Interviewer: The target is a Rieske 2Fe-2S domain-containing protein from Amycolatopsis rhizosphaerae: MRSSYHPRGGGGRFHRLSTVEHVRRCCPRGYARGVTGAEGRWNTADMAWERTVRSEDVTGVLSRVEVRGRPVLLGRTADGRAIAVAPRCPHENRPLDGAPVTGDEISCPYHHYTYDARTGENRSPRAQLPPSLACHVRDLRVYPVQERDGWVWIRLRRLPR

The starting minibinder is: MRRRRRRRRLKREFRRILREFLENGDVEKFAEDIRRLARKYRAYARILEHLLRVLDRFMSPELRRRGFTREEREGITKFFFNQVDKVLREEEAQ

Designer: All structures and effects on binding here come from computation rather than experiment.

Interviewer: What happens when the binder takes Pro61Ala and Asn82Val?

Designer: The pair is predicted to weaken binding greatly, and no reliable pose emerges. Pro61, in the binder's fourth helix, has no lasting target contact, and Asn82, in the fifth, only grazes the target's Gln128. Such slender contacts don't explain the loss. The starting design remains the incumbent, our best so far.

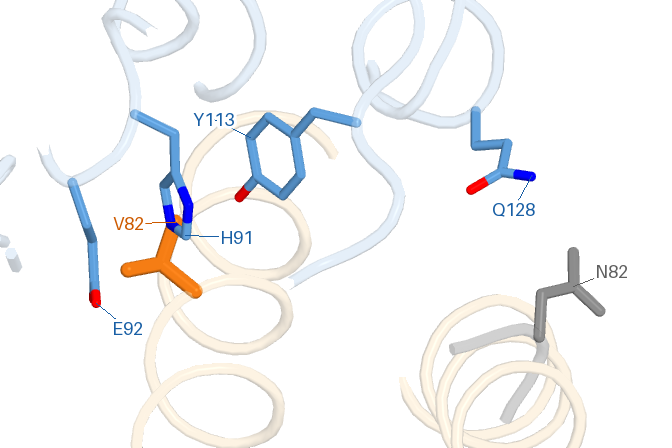
Asn82Val laid onto the earlier pose near the target's Glu92, Tyr113 and Gln128, with the old side chain gray, the new one orange and target residues blue. Each close-up shows one of several predicted models, with close polar atoms joined by dashes; some don't hold up in repeat predictions, and the text doesn't count them.

Interviewer: How about Lys78Arg with Asp85Glu?

Designer: Predicted binding is much weaker, with no dependable placement on the target. Both mutations preserve charge, and neither of these fifth-helix positions has a steady contact in the incumbent, so the contacts offer no explanation.

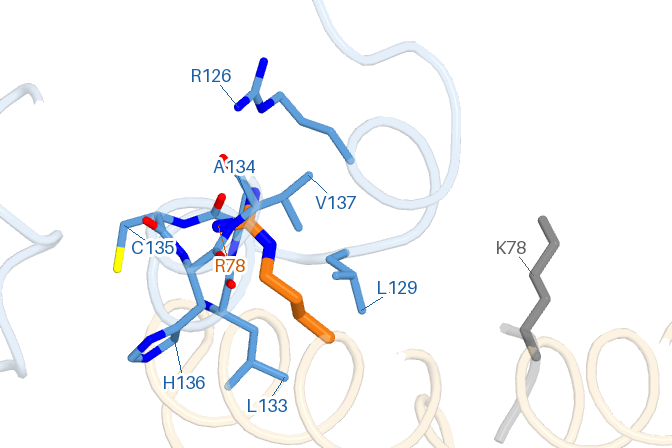
Lys78Arg laid onto the earlier pose near the target's Arg126, Leu129 and Leu133.

Interviewer: And Arg46Asp with Phe79Met?

Designer: That design is predicted to weaken binding. The binder's Phe79 rests against the target's Tyr113, Pro125 and Gln128, whereas Met79, in a different pose, finds no steady partner. Position 46, in the third helix, reverses charge but has no regular contact either way. The lost packing may matter, though I can't separate the two mutations.

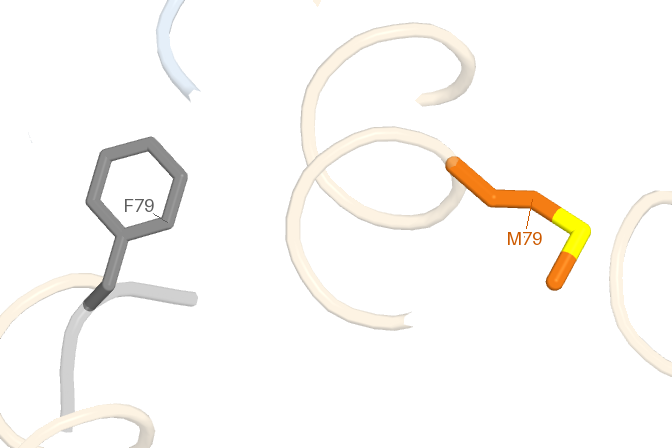
Phe79Met, with the old binder laid onto the new pose and no target residue close enough to draw.

Interviewer: What do His50Asp and Leu63Gly do?

Designer: They are predicted to weaken binding sharply. The binder's His50, in the third helix, lies against the target's loop residue His111, while Leu63, in the fourth, just brushes Leu133. The variant has no trustworthy pose. Replacing a ring with a short acid near the target's Glu92 could be unfavorable, but that is an inference.

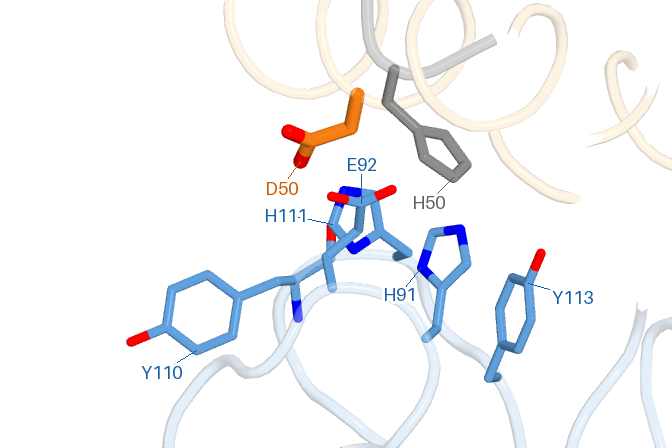
His50Asp near the target's His91, Glu92 and His111.

Interviewer: Where do Arg57Leu and Lys86Glu leave things?

Designer: With weaker predicted binding. The binder's Arg57, in the third helix, forms a salt bridge with the target's Glu92. Leucine can't do that, and in a shifted pose it leans on His136 instead. Position 86, in the fifth helix, touches the target's His112 as either lysine or glutamate. Losing the bridge or reversing the charge could each contribute.

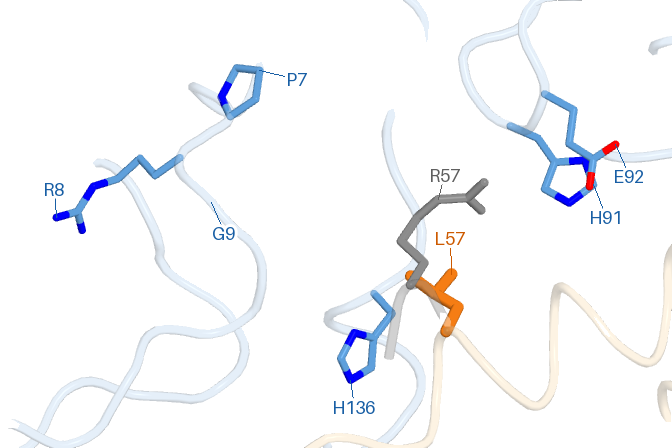
Arg57Leu near the target's His91, Glu92 and His136.

Interviewer: Suppose the binder carries His50Thr and Phe79Lys.

Designer: Expected binding falls steeply, and the pose becomes uncertain. Both mutations remove rings from the interface: His50 meets the target's His111, and Phe79 meets Tyr113, Pro125 and Gln128. Threonine has less reach, and lysine brings a charge to a largely nonpolar patch, so either could be costly.

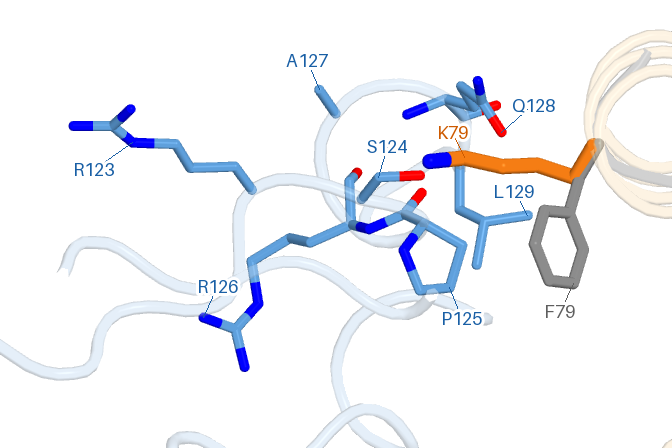
Phe79Lys laid onto the earlier pose near the target's Pro125, Gln128 and Leu129.

Interviewer: What comes of Arg53Asn and Arg65Ile?

Designer: A large predicted weakening of binding, without a credible pose. The binder's Arg53, in the third helix, lies along the target's Glu92 and forms a salt bridge with it. Asparagine is shorter and neutral, so it cannot make that bridge. Arg65, in the fourth helix, has no stable contact, making position 53 the likelier cause.

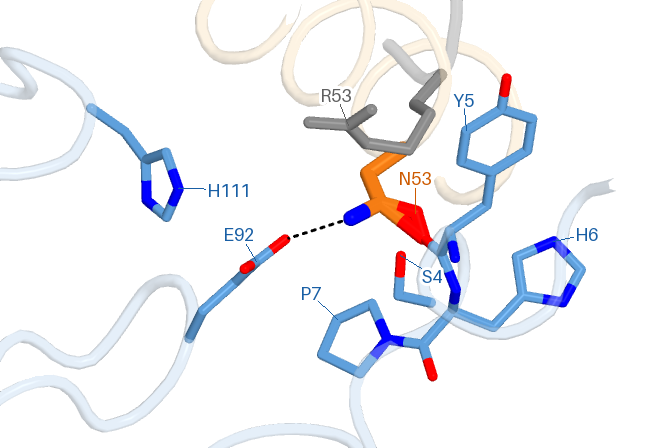
Arg53Asn near the target's Glu92 and His111.

Interviewer: How does Asp26Pro with Glu72Asp fare?

Designer: It is predicted to weaken binding severely, leaving no settled pose. The binder's Glu72, in the fifth helix, hydrogen-bonds to the target's Ser132 and rests on Pro130 and Leu133. Aspartate keeps the charge but is a carbon shorter and may not reach. Asp26 sits in a binder loop with no lasting contact, though proline there could disturb the fold.

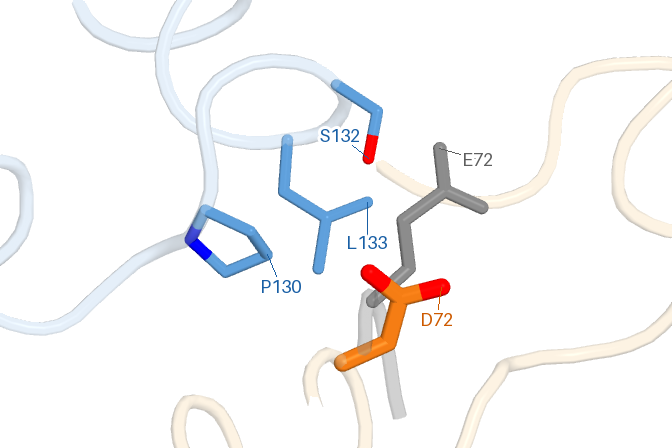
Glu72Asp beside the target's Pro130, Ser132 and Leu133.

Interviewer: Take Arg66Leu and Ile76Arg.

Designer: Binding is predicted to be far weaker, and the binder can't be placed reliably. Its Ile76, in the fifth helix, makes a hydrophobic contact with the target's Leu133, where a long, charged arginine would probably fit poorly. Arg66, in the fourth helix, only skims Ser132, but its contribution isn't isolated.

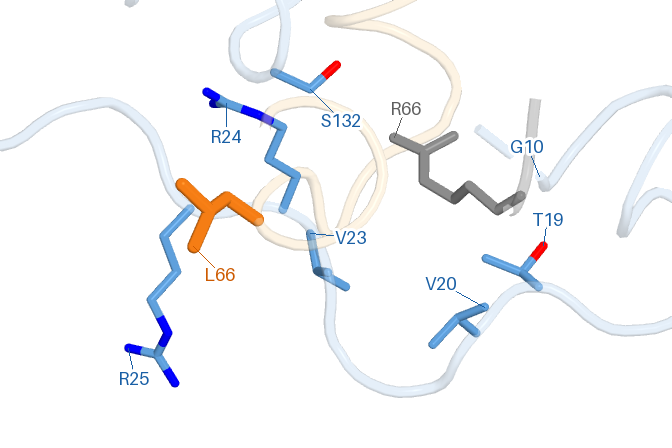
Arg66Leu laid onto the earlier pose near the target's Val23, Arg24 and Ser132.

Interviewer: What about Phe68Trp with Phe79Leu?

Designer: These are predicted to weaken binding greatly, with no convincing pose. Phe68, in a binder loop, touches the target's Leu133, and Phe79 covers Tyr113, Pro125 and Gln128. Both replacements are hydrophobic, so shape may be the issue: tryptophan is bulkier, and leucine is shorter and branched.

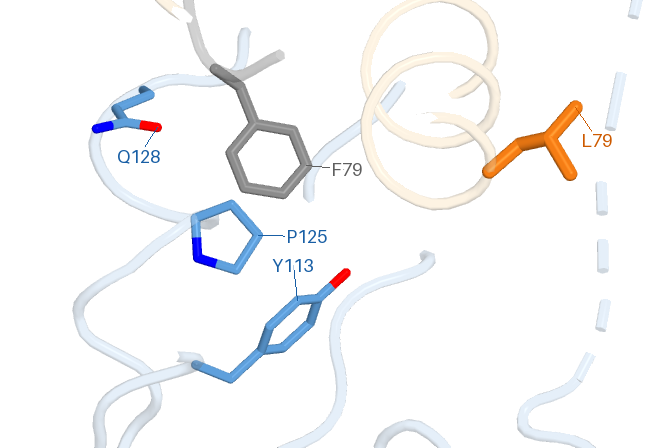
Phe79Leu laid onto the earlier pose beside the target's Tyr113, Pro125 and Gln128.

Interviewer: And Phe58Tyr with Phe68Asp?

Designer: Predicted binding drops heavily, and no dependable pose remains. The binder's Phe58, in the third helix, nestles against the target's Leu129, Leu133 and His136, with Phe68 also on Leu133. Adding a hydroxyl and a charge around those leucines could mean burying groups that prefer water.

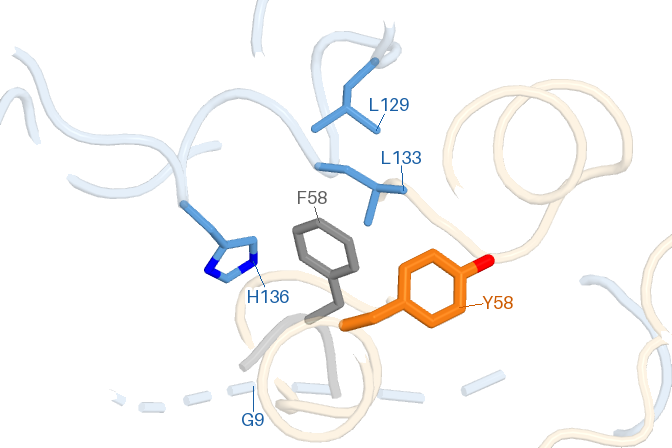
Phe58Tyr laid onto the earlier pose beside the target's Leu129, Leu133 and His136.

Interviewer: What is the result of Phe79Met with Phe81Leu?

Designer: This design is predicted to strengthen binding and becomes the incumbent. The pose shifts, and the binder's Met79 lies against the target's Pro125 and Leu129, where phenylalanine met Tyr113, Pro125 and Gln128. The binder's Lys86 gains a hydrogen bond to the backbone of His112, while Phe68 loses its contact with Leu133.

Position 81, also in the fifth helix, has no steady target contact before or after. Flexible methionine may suit this nonpolar patch, but it was part of a weaker prediction alongside Arg46Asp, so its value may depend on the accompanying mutation.

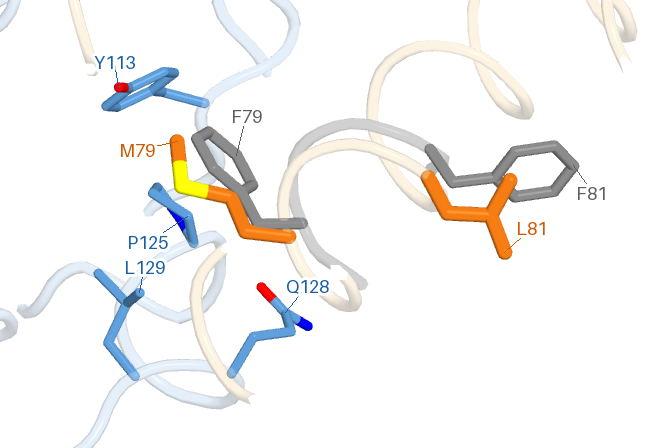
Phe79Met and Phe81Leu, with the target's Tyr113, Pro125, Gln128 and Leu129.

Interviewer: On that incumbent, what do Ile76Leu and Lys86Arg do?

Designer: They are predicted to weaken binding. Leucine at 76 still meets the target's Leu133. The binder's Lys86, however, hydrogen-bonds to Ser124 and the His112 backbone, and arginine keeps only the packing against His112. The binder's Glu90 also loses its hydrogen bond to His112.

Elsewhere, the binder's Arg53 gains packing on Glu92, Phe68 returns to Leu133, and Arg57 bonds to the His91 backbone, apparently without compensating. I infer that lysine's compact tip fits this polar site better, although both mutations could contribute.

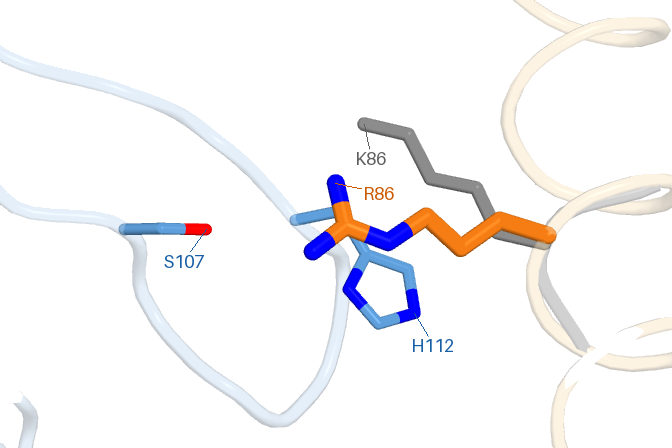
Lys86Arg near the target's Ser107 and His112, with the old binder laid onto the new pose.

Interviewer: How about Phe58Tyr with Glu71Arg?

Designer: Much weaker binding is predicted, with no reliable pose. The binder's Phe58 sits against the target's Leu129, Leu133 and His136, and Glu71, in the fifth helix, rests on Pro130. Both designs with Tyr58 fare poorly, suggesting its hydroxyl is unwelcome, though here the charge reversal at 71 could also be responsible.

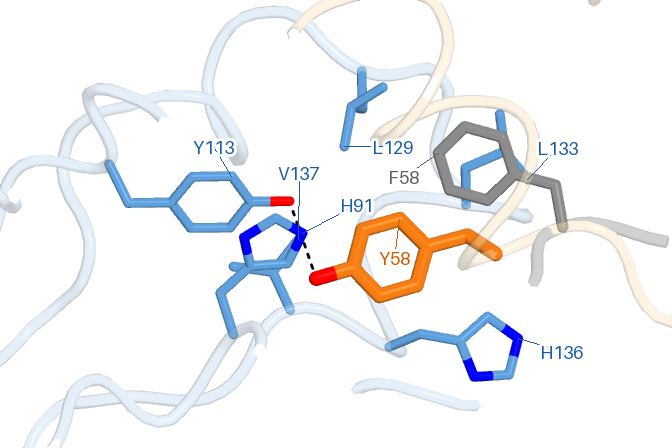
Phe58Tyr near the target's Leu129, Leu133 and His136.

Interviewer: What happens with Leu63Gly and Lys78Arg?

Designer: Together they are predicted to strengthen binding, and both carry forward in the new incumbent. The binder's Lys78 by now rests on the target's Gln128. Arginine keeps that contact and adds a hydrogen bond to its backbone, plausibly through its longer reach and extra donors. Gly63 gives up a marginal touch on Leu133, and the binder's His50 gains packing against Tyr113.

Each mutation appeared earlier in a design with far weaker predicted binding, with another partner and on the starting sequence. Context evidently matters, and neither earns the credit alone.

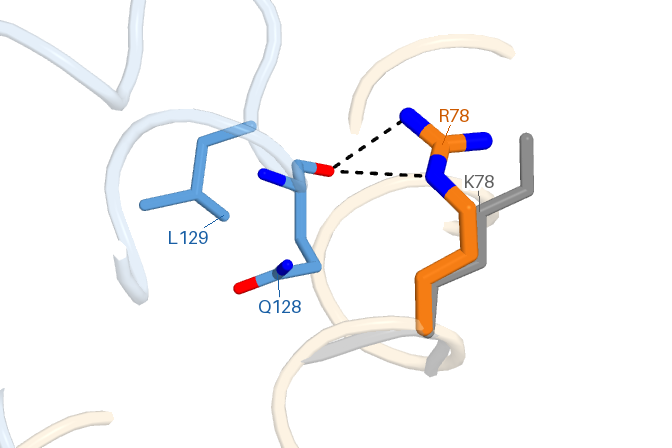
Lys78Arg beside the target's Gln128 and Leu129, with the old binder laid onto the new pose.

Interviewer: And Arg2Ser with Asn82Val?

Designer: Predicted binding strengthens, so this becomes the incumbent. The binder's Asn82, which by now hydrogen-bonds to the target's Ser124, gives way to a valine that sits against Gln128 in a shifted pose. Position 2, in a binder loop, has no steady contact with either residue. Snug packing may be worth more than that hydrogen bond in this setting, but valine isn't isolated, and it fared poorly with Pro61Ala on the starting design.

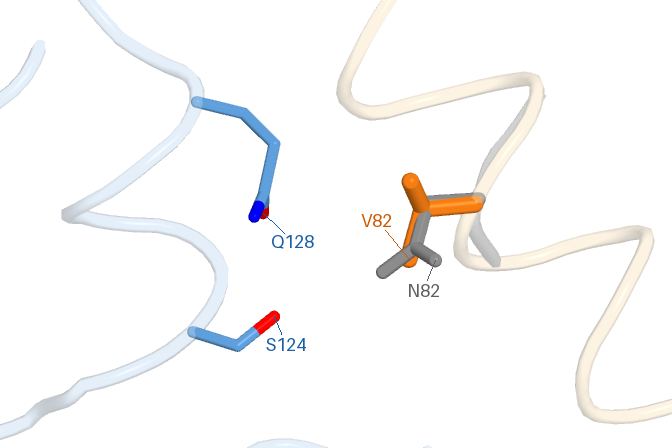
Asn82Val beside the target's Ser124 and Gln128, with the old binder laid onto the new pose.

Interviewer: Which design is best overall?

Designer: That last one, carrying Arg2Ser, Leu63Gly, Lys78Arg, Phe79Met, Phe81Leu and Asn82Val. It is predicted to bind far more strongly than the start, with a confidently modelled interface. Its sequence is: MSRRRRRRRLKREFRRILREFLENGDVEKFAEDIRRLARKYRAYARILEHLLRVLDRFMSPEGRRRGFTREEREGITRMFLVQVDKVLREEEAQ

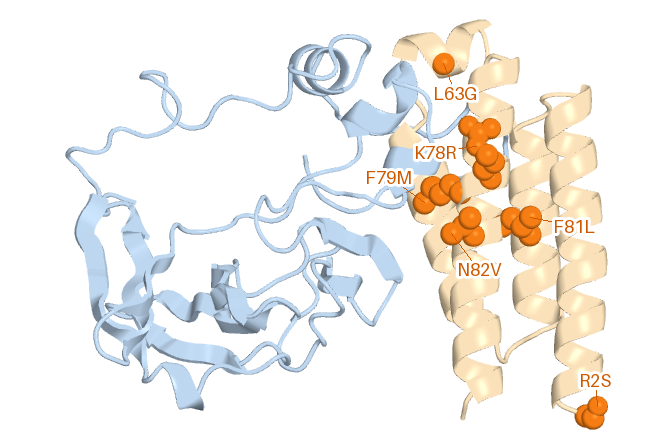
The whole final complex, with the target pale blue, the binder pale orange and side chains that differ from the start as orange spheres.

Interviewer: What does this target want from a binder?

Designer: The predictions favor a hydrophobic center supplied by the binder's third and fifth helices. Phe58 covers the target's Leu129, Leu133 and His136, and Ile76 meets Leu133. Flexible Met79 lies on Tyr113, Pro125 and Leu129, with compact Val82 against Gln128.

Around that center, they favor polar side chains with the right reach. On the binder's third helix, Arg53 forms a salt bridge with the target's Glu92, His50 and Arg57 hydrogen-bond to His91, and His50 also packs against His111. On the fifth, Glu71 rests on Pro130, Glu72 bonds to Ser132, and Arg78 and Gln83 bond to the backbones of Gln128 and His111 respectively. Lys86 ties Ser124 to the His112 backbone, with Glu90 also bonding to His112.

The predictions argue against polar or charged additions to the hydrophobic center, shorter side chains at binder positions 50, 53 and 72, and giving up Arg57 or Lys86. Every mutation came paired with another, so these preferences are inferences, and positions 63, 78, 79 and 82 show that the same mutation can fare differently in different company.